The site on this DUF3630 family protein from Pedobacter posed a mixed chemical problem. Greasy helix and strand side chains lay among glutamates, lysines and exposed loop backbone, so an antibody Fv had to cover nonpolar surface while finding partners for the polar groups beside it. All structures and binding outcomes described here were predicted by computation, and none came from an assay.

Target sequence: MAIYFKNEIPVVTIIHQIEKFLGESGFKSVLDYKEITLYVYDTADKAVLSIRFWLEGVEYKKLYADTAPEIDKLYNDIEHIILEY

Starting Fv: VH: EVQLVESGGDLVKPGGSLKLSCAASGFTFSDYTMSWVRQTPDKRLEWVATILKRTGRTYYPDTVKGRFTISRDNAKNTLYLQMSSLKSEDTAMYYCTRVGEGKLADLIILGYWGQGTSVTVSS VL: NIMMTQSPSSLAVSAGEKVTMNCKSSQSFNYTYLLPLFLAWYQQKPGQSPKLLIYWASNRYSGVPDRFTGSGSGTDFTLTISSVQTEDLAVYYCHQALSASLQTFGGGTKLEIK

Antibody residues carry H: or L: for the heavy or light chain and are numbered sequentially along each; unprefixed residues belong to the target. Each candidate was made from, and compared with, the parent, meaning the best design up to that point.

## Candidate 1: three loops

In H:Leu52Phe/L:Tyr33Asn/L:Ala100Leu, the original leucine (CDR-H2) had rested against Glu56, the tyrosine (CDR-L1) had hydrogen-bonded to Glu19, and the alanine backbone (CDR-L3) had bonded to Glu8. The combination was predicted to weaken binding and was dropped. With no reliable pose, contacts could not explain the result.

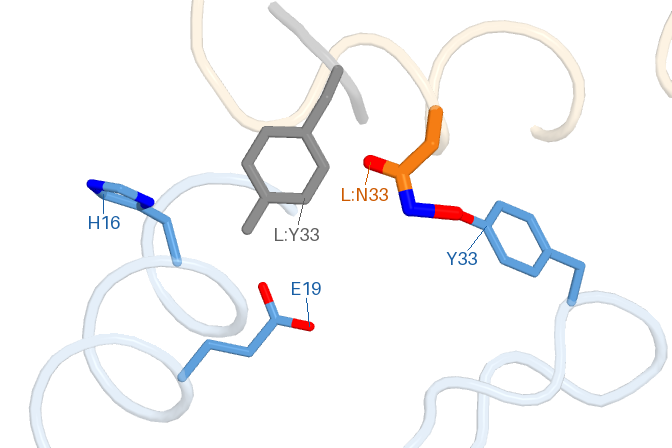
L:Tyr33Asn near His16, Glu19 and Tyr33, with the old side chain gray, the new one orange and target residues blue. In every panel, a dashed line is a polar contact in that particular model; a bond that most other predictions lack is treated as absent in the text.

## Candidate 2: positions 106, 34 and 100

H:Asp106Ile/L:Leu34Thr/L:Ala100Leu replaced a CDR-H3 aspartate lying against Trp54, a CDR-L1 leucine touching Val12, Ile15 and His16 on the helix, and the alanine bonded to Glu8. This was a poorer predicted binder, so the parent stayed. Its placement was also uncertain, leaving the cause unknown.

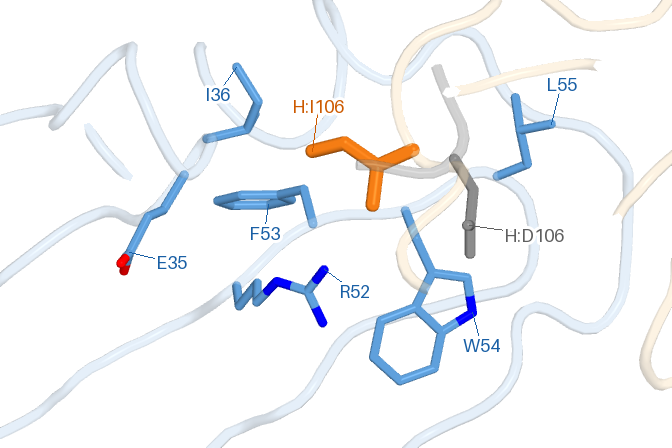
H:Asp106Ile, laid onto the parent's pose, near Ile36, Phe53 and Trp54.

## Candidate 3: around Trp54

Before H:Arg54Ala/H:Asp106Tyr/L:Phe29Ser, the CDR-H2 arginine touched and hydrogen-bonded to Tyr4, the aspartate met Trp54, and the CDR-L1 phenylalanine grazed Val12. The swaps were predicted to strengthen binding, making this the parent.

H:Tyr106 spread across Ile36, Phe53 and Trp54. H:Ala54 gave up Tyr4 but kept the backbone bond to Glu56, and L:Ser29 made no lasting contact. An aromatic ring plausibly suited this nonpolar patch better than a carboxylate, though no swap was isolated.

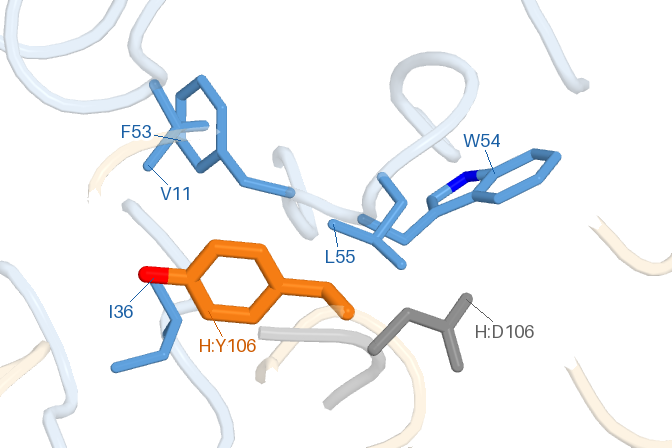
H:Asp106Tyr beside Ile36, Phe53 and Trp54.

## Candidate 4: polar light-chain contacts

L:Asn30Asp/L:Tyr33Gln/L:Ser99Ala changed a CDR-L1 asparagine against His16, the tyrosine bonded to Glu19, and a CDR-L3 serine bonded to Glu8. Predicted binding weakened, and the set was discarded. L:Asp30 still touched His16, but L:Gln33 only brushed the target's Tyr33, and L:Ala99 only Ile9 and Pro10. Losing the hydrogen bond to either glutamate could have been responsible.

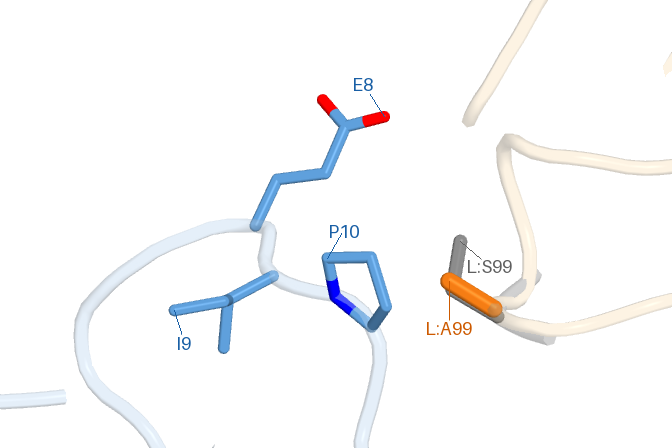
L:Ser99Ala near Glu8, Ile9 and Pro10.

## Candidate 5: CDR-H3 and CDR-L1

In H:Lys103Pro/L:Ser29Gly/L:Asn30Asp, the lysine had formed a salt bridge with Glu35 and a backbone bond to Arg52, the serine had no stable partner, and the asparagine touched His16. A better predicted binder resulted and became the parent.

L:Asp30 now hydrogen-bonded to His16, while H:Pro103 only skimmed Lys34 and L:Gly29 stayed clear. The new bond or altered loop shapes may have outweighed the lost salt bridge, since exposed ion pairs often contribute little.

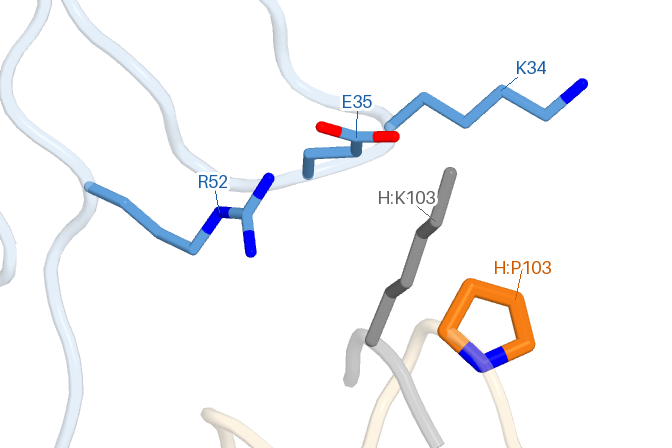
H:Lys103Pro near Lys34, Glu35 and Arg52.

## Candidate 6: light position 99

L:Ser99Ala, now alone, removed a hydroxyl bonded to Glu8. Predicted binding was essentially unchanged, and the parent was kept. The alanine still touched Glu8, whose other partners perhaps sufficed. With L:Asp30 also tolerated, L:Tyr33Gln became the likeliest culprit in candidate 4, although the parents differed.

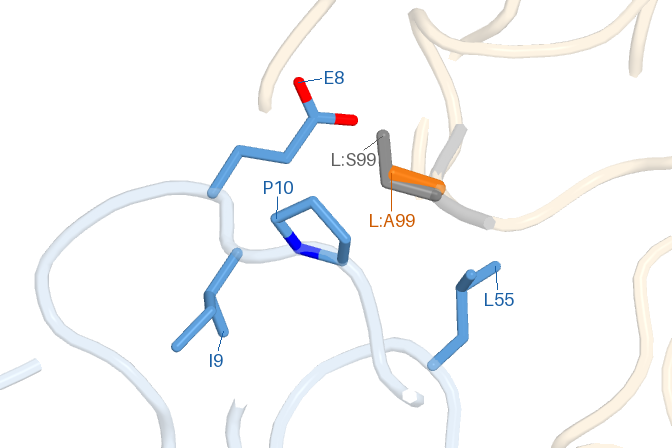
L:Ser99Ala with Glu8, Ile9, Pro10 and Leu55.

## Candidate 7: light position 34

L:Leu34Ser replaced the leucine lying across Val12, Ile15 and His16. It was predicted to weaken binding greatly and was rejected. Serine reached only Val12, and the backbone bond between L:Leu98 and Val11 disappeared too. A short polar side chain probably left the helix face uncovered and loosened neighboring contacts.

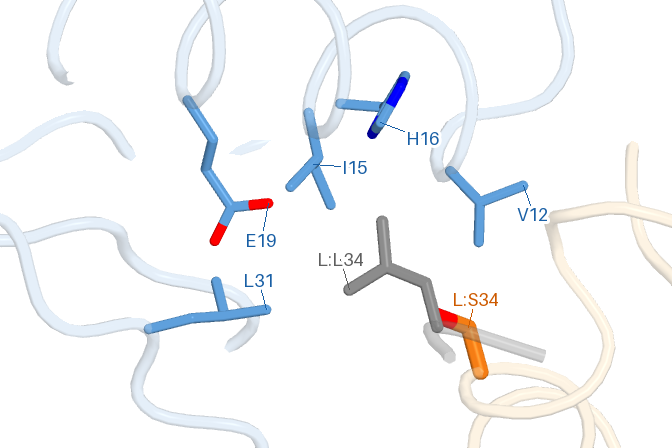
L:Leu34Ser near Val12, Ile15 and His16.

## Candidate 8: light position 101

L:Ser101Arg changed a CDR-L3 serine that held Glu8 through both backbone and side chain. The candidate was a poorer predicted binder and went no further. Arginine touched Glu8 without forming a salt bridge; the serine's bonds vanished, as did that of L:Ala100. Bulk apparently disturbed a close-fitting arrangement despite the complementary charge.

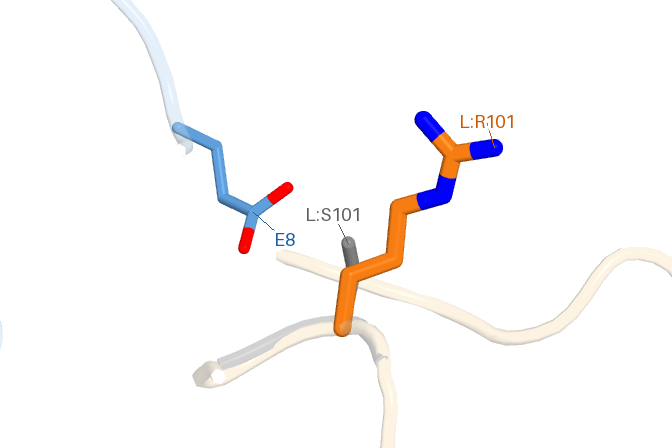
L:Ser101Arg beside Glu8.

## Candidate 9: positions 103, 37 and 98

With H:Pro103Glu/L:Leu37Trp/L:Leu98Lys, the outgoing proline had skimmed Lys34, L:Leu37 (CDR-L1) had touched the target's Tyr33, and L:Leu98 (CDR-L3) had met Val12 and bonded to the Val11 backbone. Predicted binding fell sharply, so none was retained.

H:Glu103 formed a salt bridge with Lys34, L:Trp37 added Ile15, Leu31 and Ile36, and L:Lys98 kept the leucine's contacts. Only the L:Ala100 bond to Glu8 was lost. Crowding or a charge beside Val12 may have hurt, but the contacts hardly explained so large a drop.

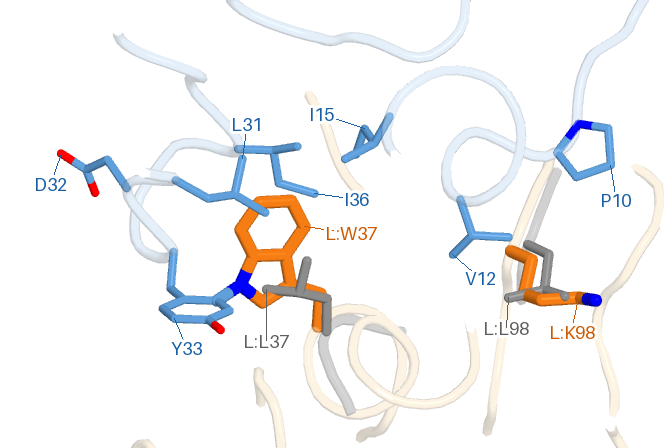
L:Leu37Trp/L:Leu98Lys near Val12, Ile15, Leu31, Tyr33 and Ile36.

## Candidate 10: heavy position 59

H:Tyr59Arg exchanged a CDR-H2 ring resting against Glu8. It made little difference to predicted binding and was not adopted. Arginine kept the contact and added a salt bridge, whose benefit may have been offset by the cost of stripping water from both charges.

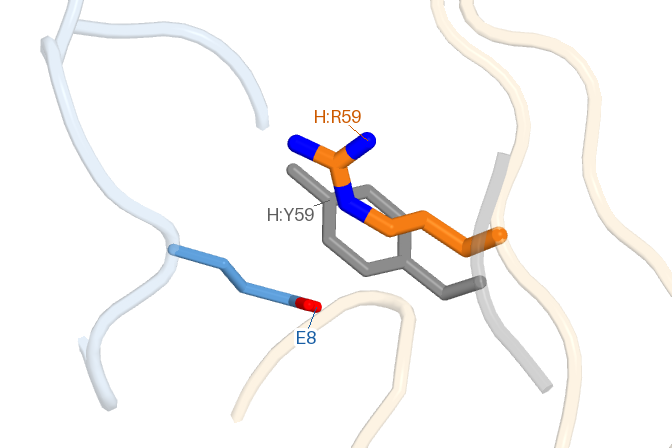
H:Tyr59Arg beside Glu8.

## Candidate 11: positions 52, 57 and 34

H:Leu52Phe/H:Arg57Lys/L:Leu34Ser altered a leucine against Leu55 and Glu56, a CDR-H2 arginine bonded to the Lys6 backbone, and the leucine on the helix. This much poorer predicted binder was set aside. H:Phe52 preserved its contacts and H:Lys57 bonded to the Phe5 and Lys6 backbone, but L:Ser34 again lost Ile15 and His16. Judging from candidate 7, that swap could account for the drop.

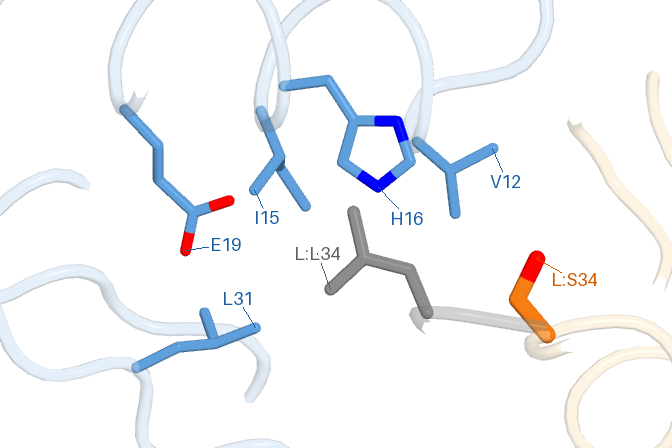
L:Leu34Ser with Val12, Ile15, His16, Glu19 and Leu31.

## Candidate 12: positions 55, 59 and 34

In H:Thr55Pro/H:Tyr59Leu/L:Leu34Ile, the CDR-H2 threonine had touched Tyr4 and bonded to Glu56 through backbone and side chain, the tyrosine had met Glu8, and the leucine had covered the helix. The trio was predicted to weaken binding substantially and was abandoned.

H:Pro55 lost steady contact, H:Leu59 stayed against Glu8, and L:Ile34 no longer reached His16. Proline has neither an amide hydrogen nor a hydroxyl to offer Glu56, a plausible cause, though isoleucine's different branching may have contributed.

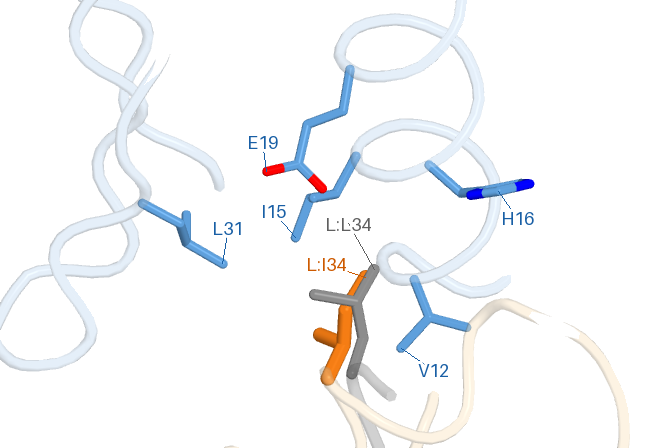
L:Leu34Ile near Val12, Ile15 and His16.

## Candidate 13: an aromatic at light 34

L:Leu34Phe put a ring in place of the leucine touching Val12, Ile15 and His16. Predicted binding was far weaker, and the parent stood. No dependable pose emerged, so a poor fit of the rigid ring remained only a guess.

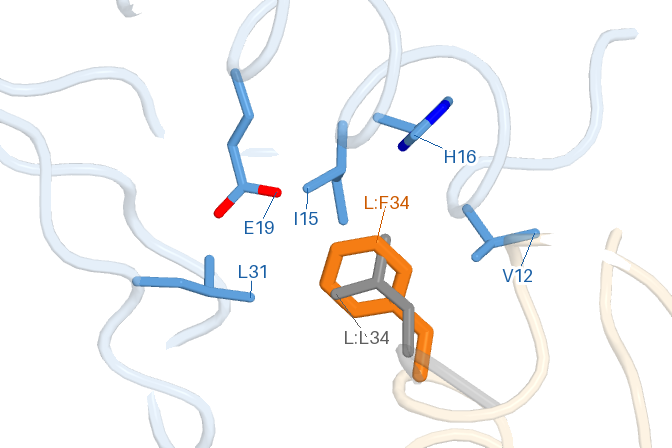
L:Leu34Phe near Val12, Ile15 and His16.

## Candidate 14: heavy position 99

H:Val99Leu lengthened a residue at the base of CDR-H3 that had no persistent target contact. This swap was predicted to strengthen binding and was carried forward.

The leucine itself only grazed Leu55. However, H:Tyr106 gained contacts with Glu35 and Ile36 and a backbone-to-backbone hydrogen bond with Leu55, while H:Thr55 left Tyr4. The larger side chain probably acted indirectly, settling CDR-H3 against the target.

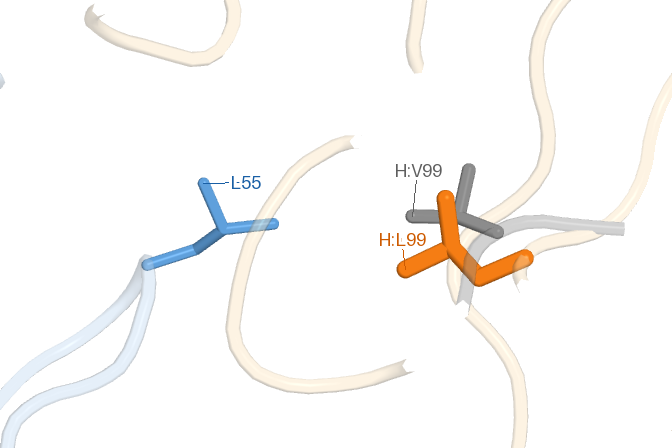
H:Val99Leu near Leu55.

## Candidate 15: around Glu8

H:Tyr59Trp/L:Ser99Thr/L:Ser101Leu enlarged a tyrosine touching Glu8 and both serines bonded to it. The outcome was a far poorer predicted binder, which was not kept.

H:Trp59 still touched Glu8, and L:Thr99 kept its bond and added Pro10. L:Leu101 retained the backbone bond but lacked the hydroxyl, and heavy-chain contacts with Val11, Glu35 and Trp54 slipped. As in candidate 8, bulk at light position 101 was a reasonable suspect.

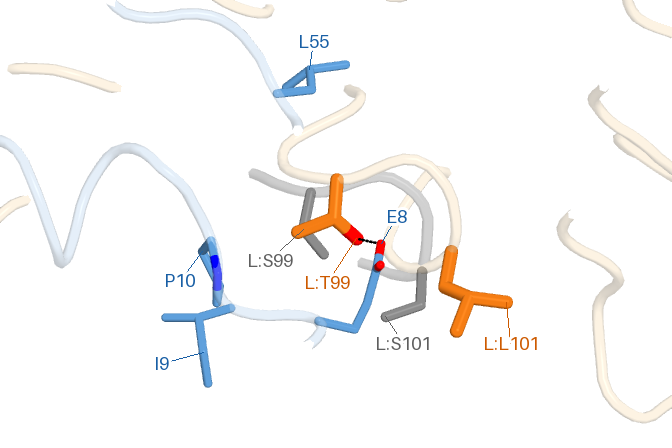
L:Ser99Thr/L:Ser101Leu near Glu8, Ile9 and Pro10.

## Candidate 16: a charge at light 34

L:Leu34Arg introduced a cation where leucine had covered Val12, Ile15 and His16. Predicted binding held roughly level, so the leucine stayed. Arginine left Val12 and His16 but touched Ile15 and Leu31 and formed a salt bridge with Glu19. Its flexible stem probably supplied cover that serine could not, bending where phenylalanine could not, while the ion pair compensated for lost contacts.

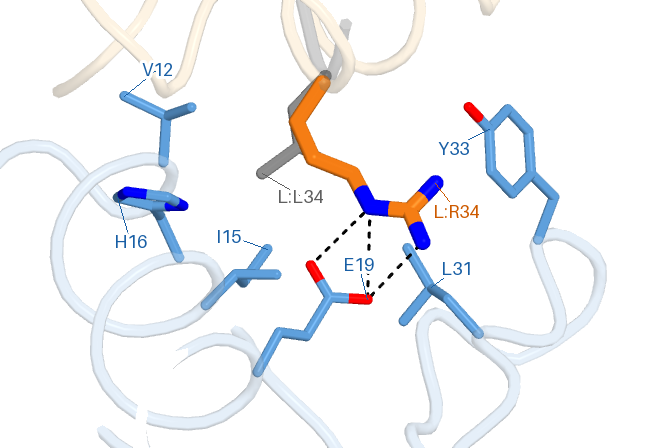
L:Leu34Arg near Ile15, Glu19 and Leu31.

## Candidate 17: positions 37, 56 and 98

L:Leu37Arg/L:Trp56Val/L:Leu98Val replaced the leucine against the target's Tyr33, a CDR-L2 tryptophan spanning Tyr33, Lys34 and Ile36, and the leucine beside Val11 and Val12. These swaps were predicted to weaken binding severely and were discarded.

L:Arg37 added Leu31 and L:Val98 added Pro10, but L:Val56 made no steady contact, and H:Tyr106 lost Glu35 and its bond to Leu55. Removing the broad indole surface was the likeliest cause, although it was never tested alone.

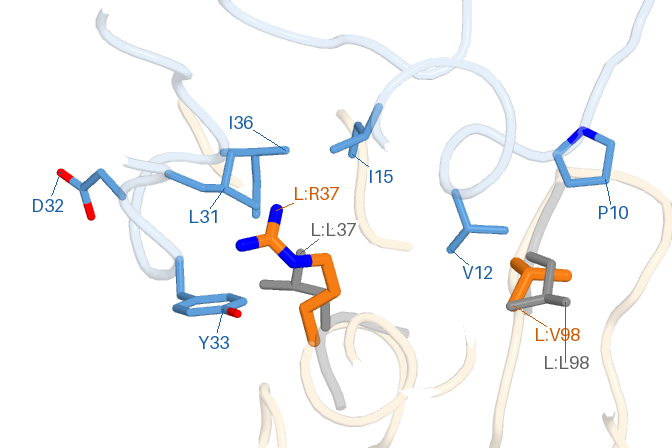
L:Leu98Val/L:Leu37Arg near Pro10, Val12, Leu31 and Tyr33.

## Candidate 18: positions 55, 108 and 98

H:Thr55Ser/H:Ile108Leu/L:Leu98Arg changed the threonine holding Glu56, a CDR-H3 isoleucine against Leu55, and the leucine beside Val11 and Val12. Binding was predicted to weaken, leaving the parent in place.

H:Ser55 kept the hydrogen bonds but no longer lay snugly against Glu56, while H:Leu108 and L:Arg98 preserved their contacts. H:Arg57 lost its bond to Phe5. The missing methyl or a charge beside Val12 might have been responsible.

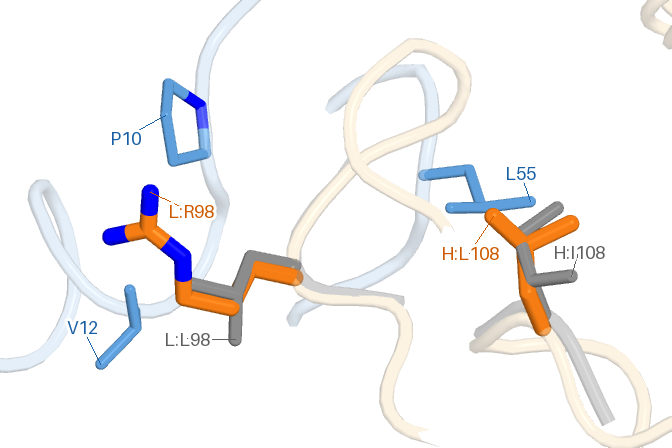
L:Leu98Arg/H:Ile108Leu near Pro10, Val12 and Leu55.

## The resulting design

Candidate 14 was the best overall, a far better predicted binder than the starting Fv, with a confidently modelled interface. Relative to the start, it carried H:Arg54Ala/H:Val99Leu/H:Lys103Pro/H:Asp106Tyr/L:Phe29Gly/L:Asn30Asp.

Final Fv: VH: EVQLVESGGDLVKPGGSLKLSCAASGFTFSDYTMSWVRQTPDKRLEWVATILKATGRTYYPDTVKGRFTISRDNAKNTLYLQMSSLKSEDTAMYYCTRLGEGPLAYLIILGYWGQGTSVTVSS VL: NIMMTQSPSSLAVSAGEKVTMNCKSSQSGDYTYLLPLFLAWYQQKPGQSPKLLIYWASNRYSGVPDRFTGSGSGTDFTLTISSVQTEDLAVYYCHQALSASLQTFGGGTKLEIK

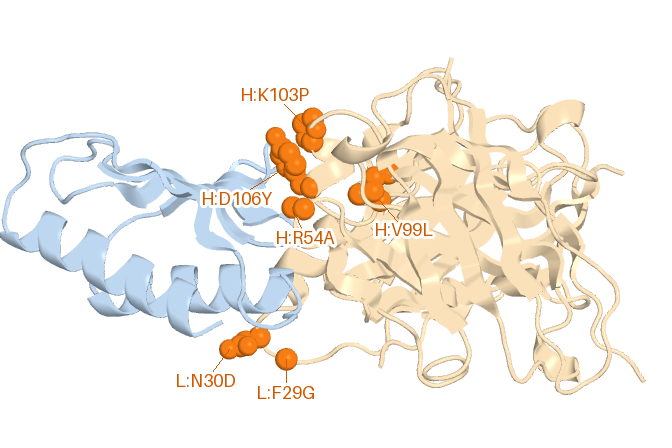
The whole final complex, with the target pale blue, the binder pale orange and side chains that differ from the start as orange spheres.

## What the target wanted

The predictions favored nonpolar cover on the helix and strands. L:Leu34 suited Val12, Ile15 and His16, and only arginine matched it. Aromatics served the broader patches: H:Tyr106 beside Ile36, Arg52 and Trp54, apparently positioned by H:Leu99, and L:Trp56 over Tyr33, Lys34 and Ile36.

At the polar sites, the models favored well-placed hydrogen bonds: a small L:Ser101 and the CDR-L3 backbone for Glu8, H:Thr55 for Glu56, L:Tyr33 for Glu19, and L:Asp30 for His16. Apart from H:Leu99, L:Leu34 and L:Ser101, these preferences rested on combined swaps and were less certain.

The predictions argued against serine or phenylalanine at light 34 and bulk at light 101 and, more tentatively, against proline at heavy 55, shrinking L:Trp56 or L:Tyr33, and charge at light 98. No candidate that added a salt bridge improved predicted binding, so fit appeared to matter more than pairing every charge.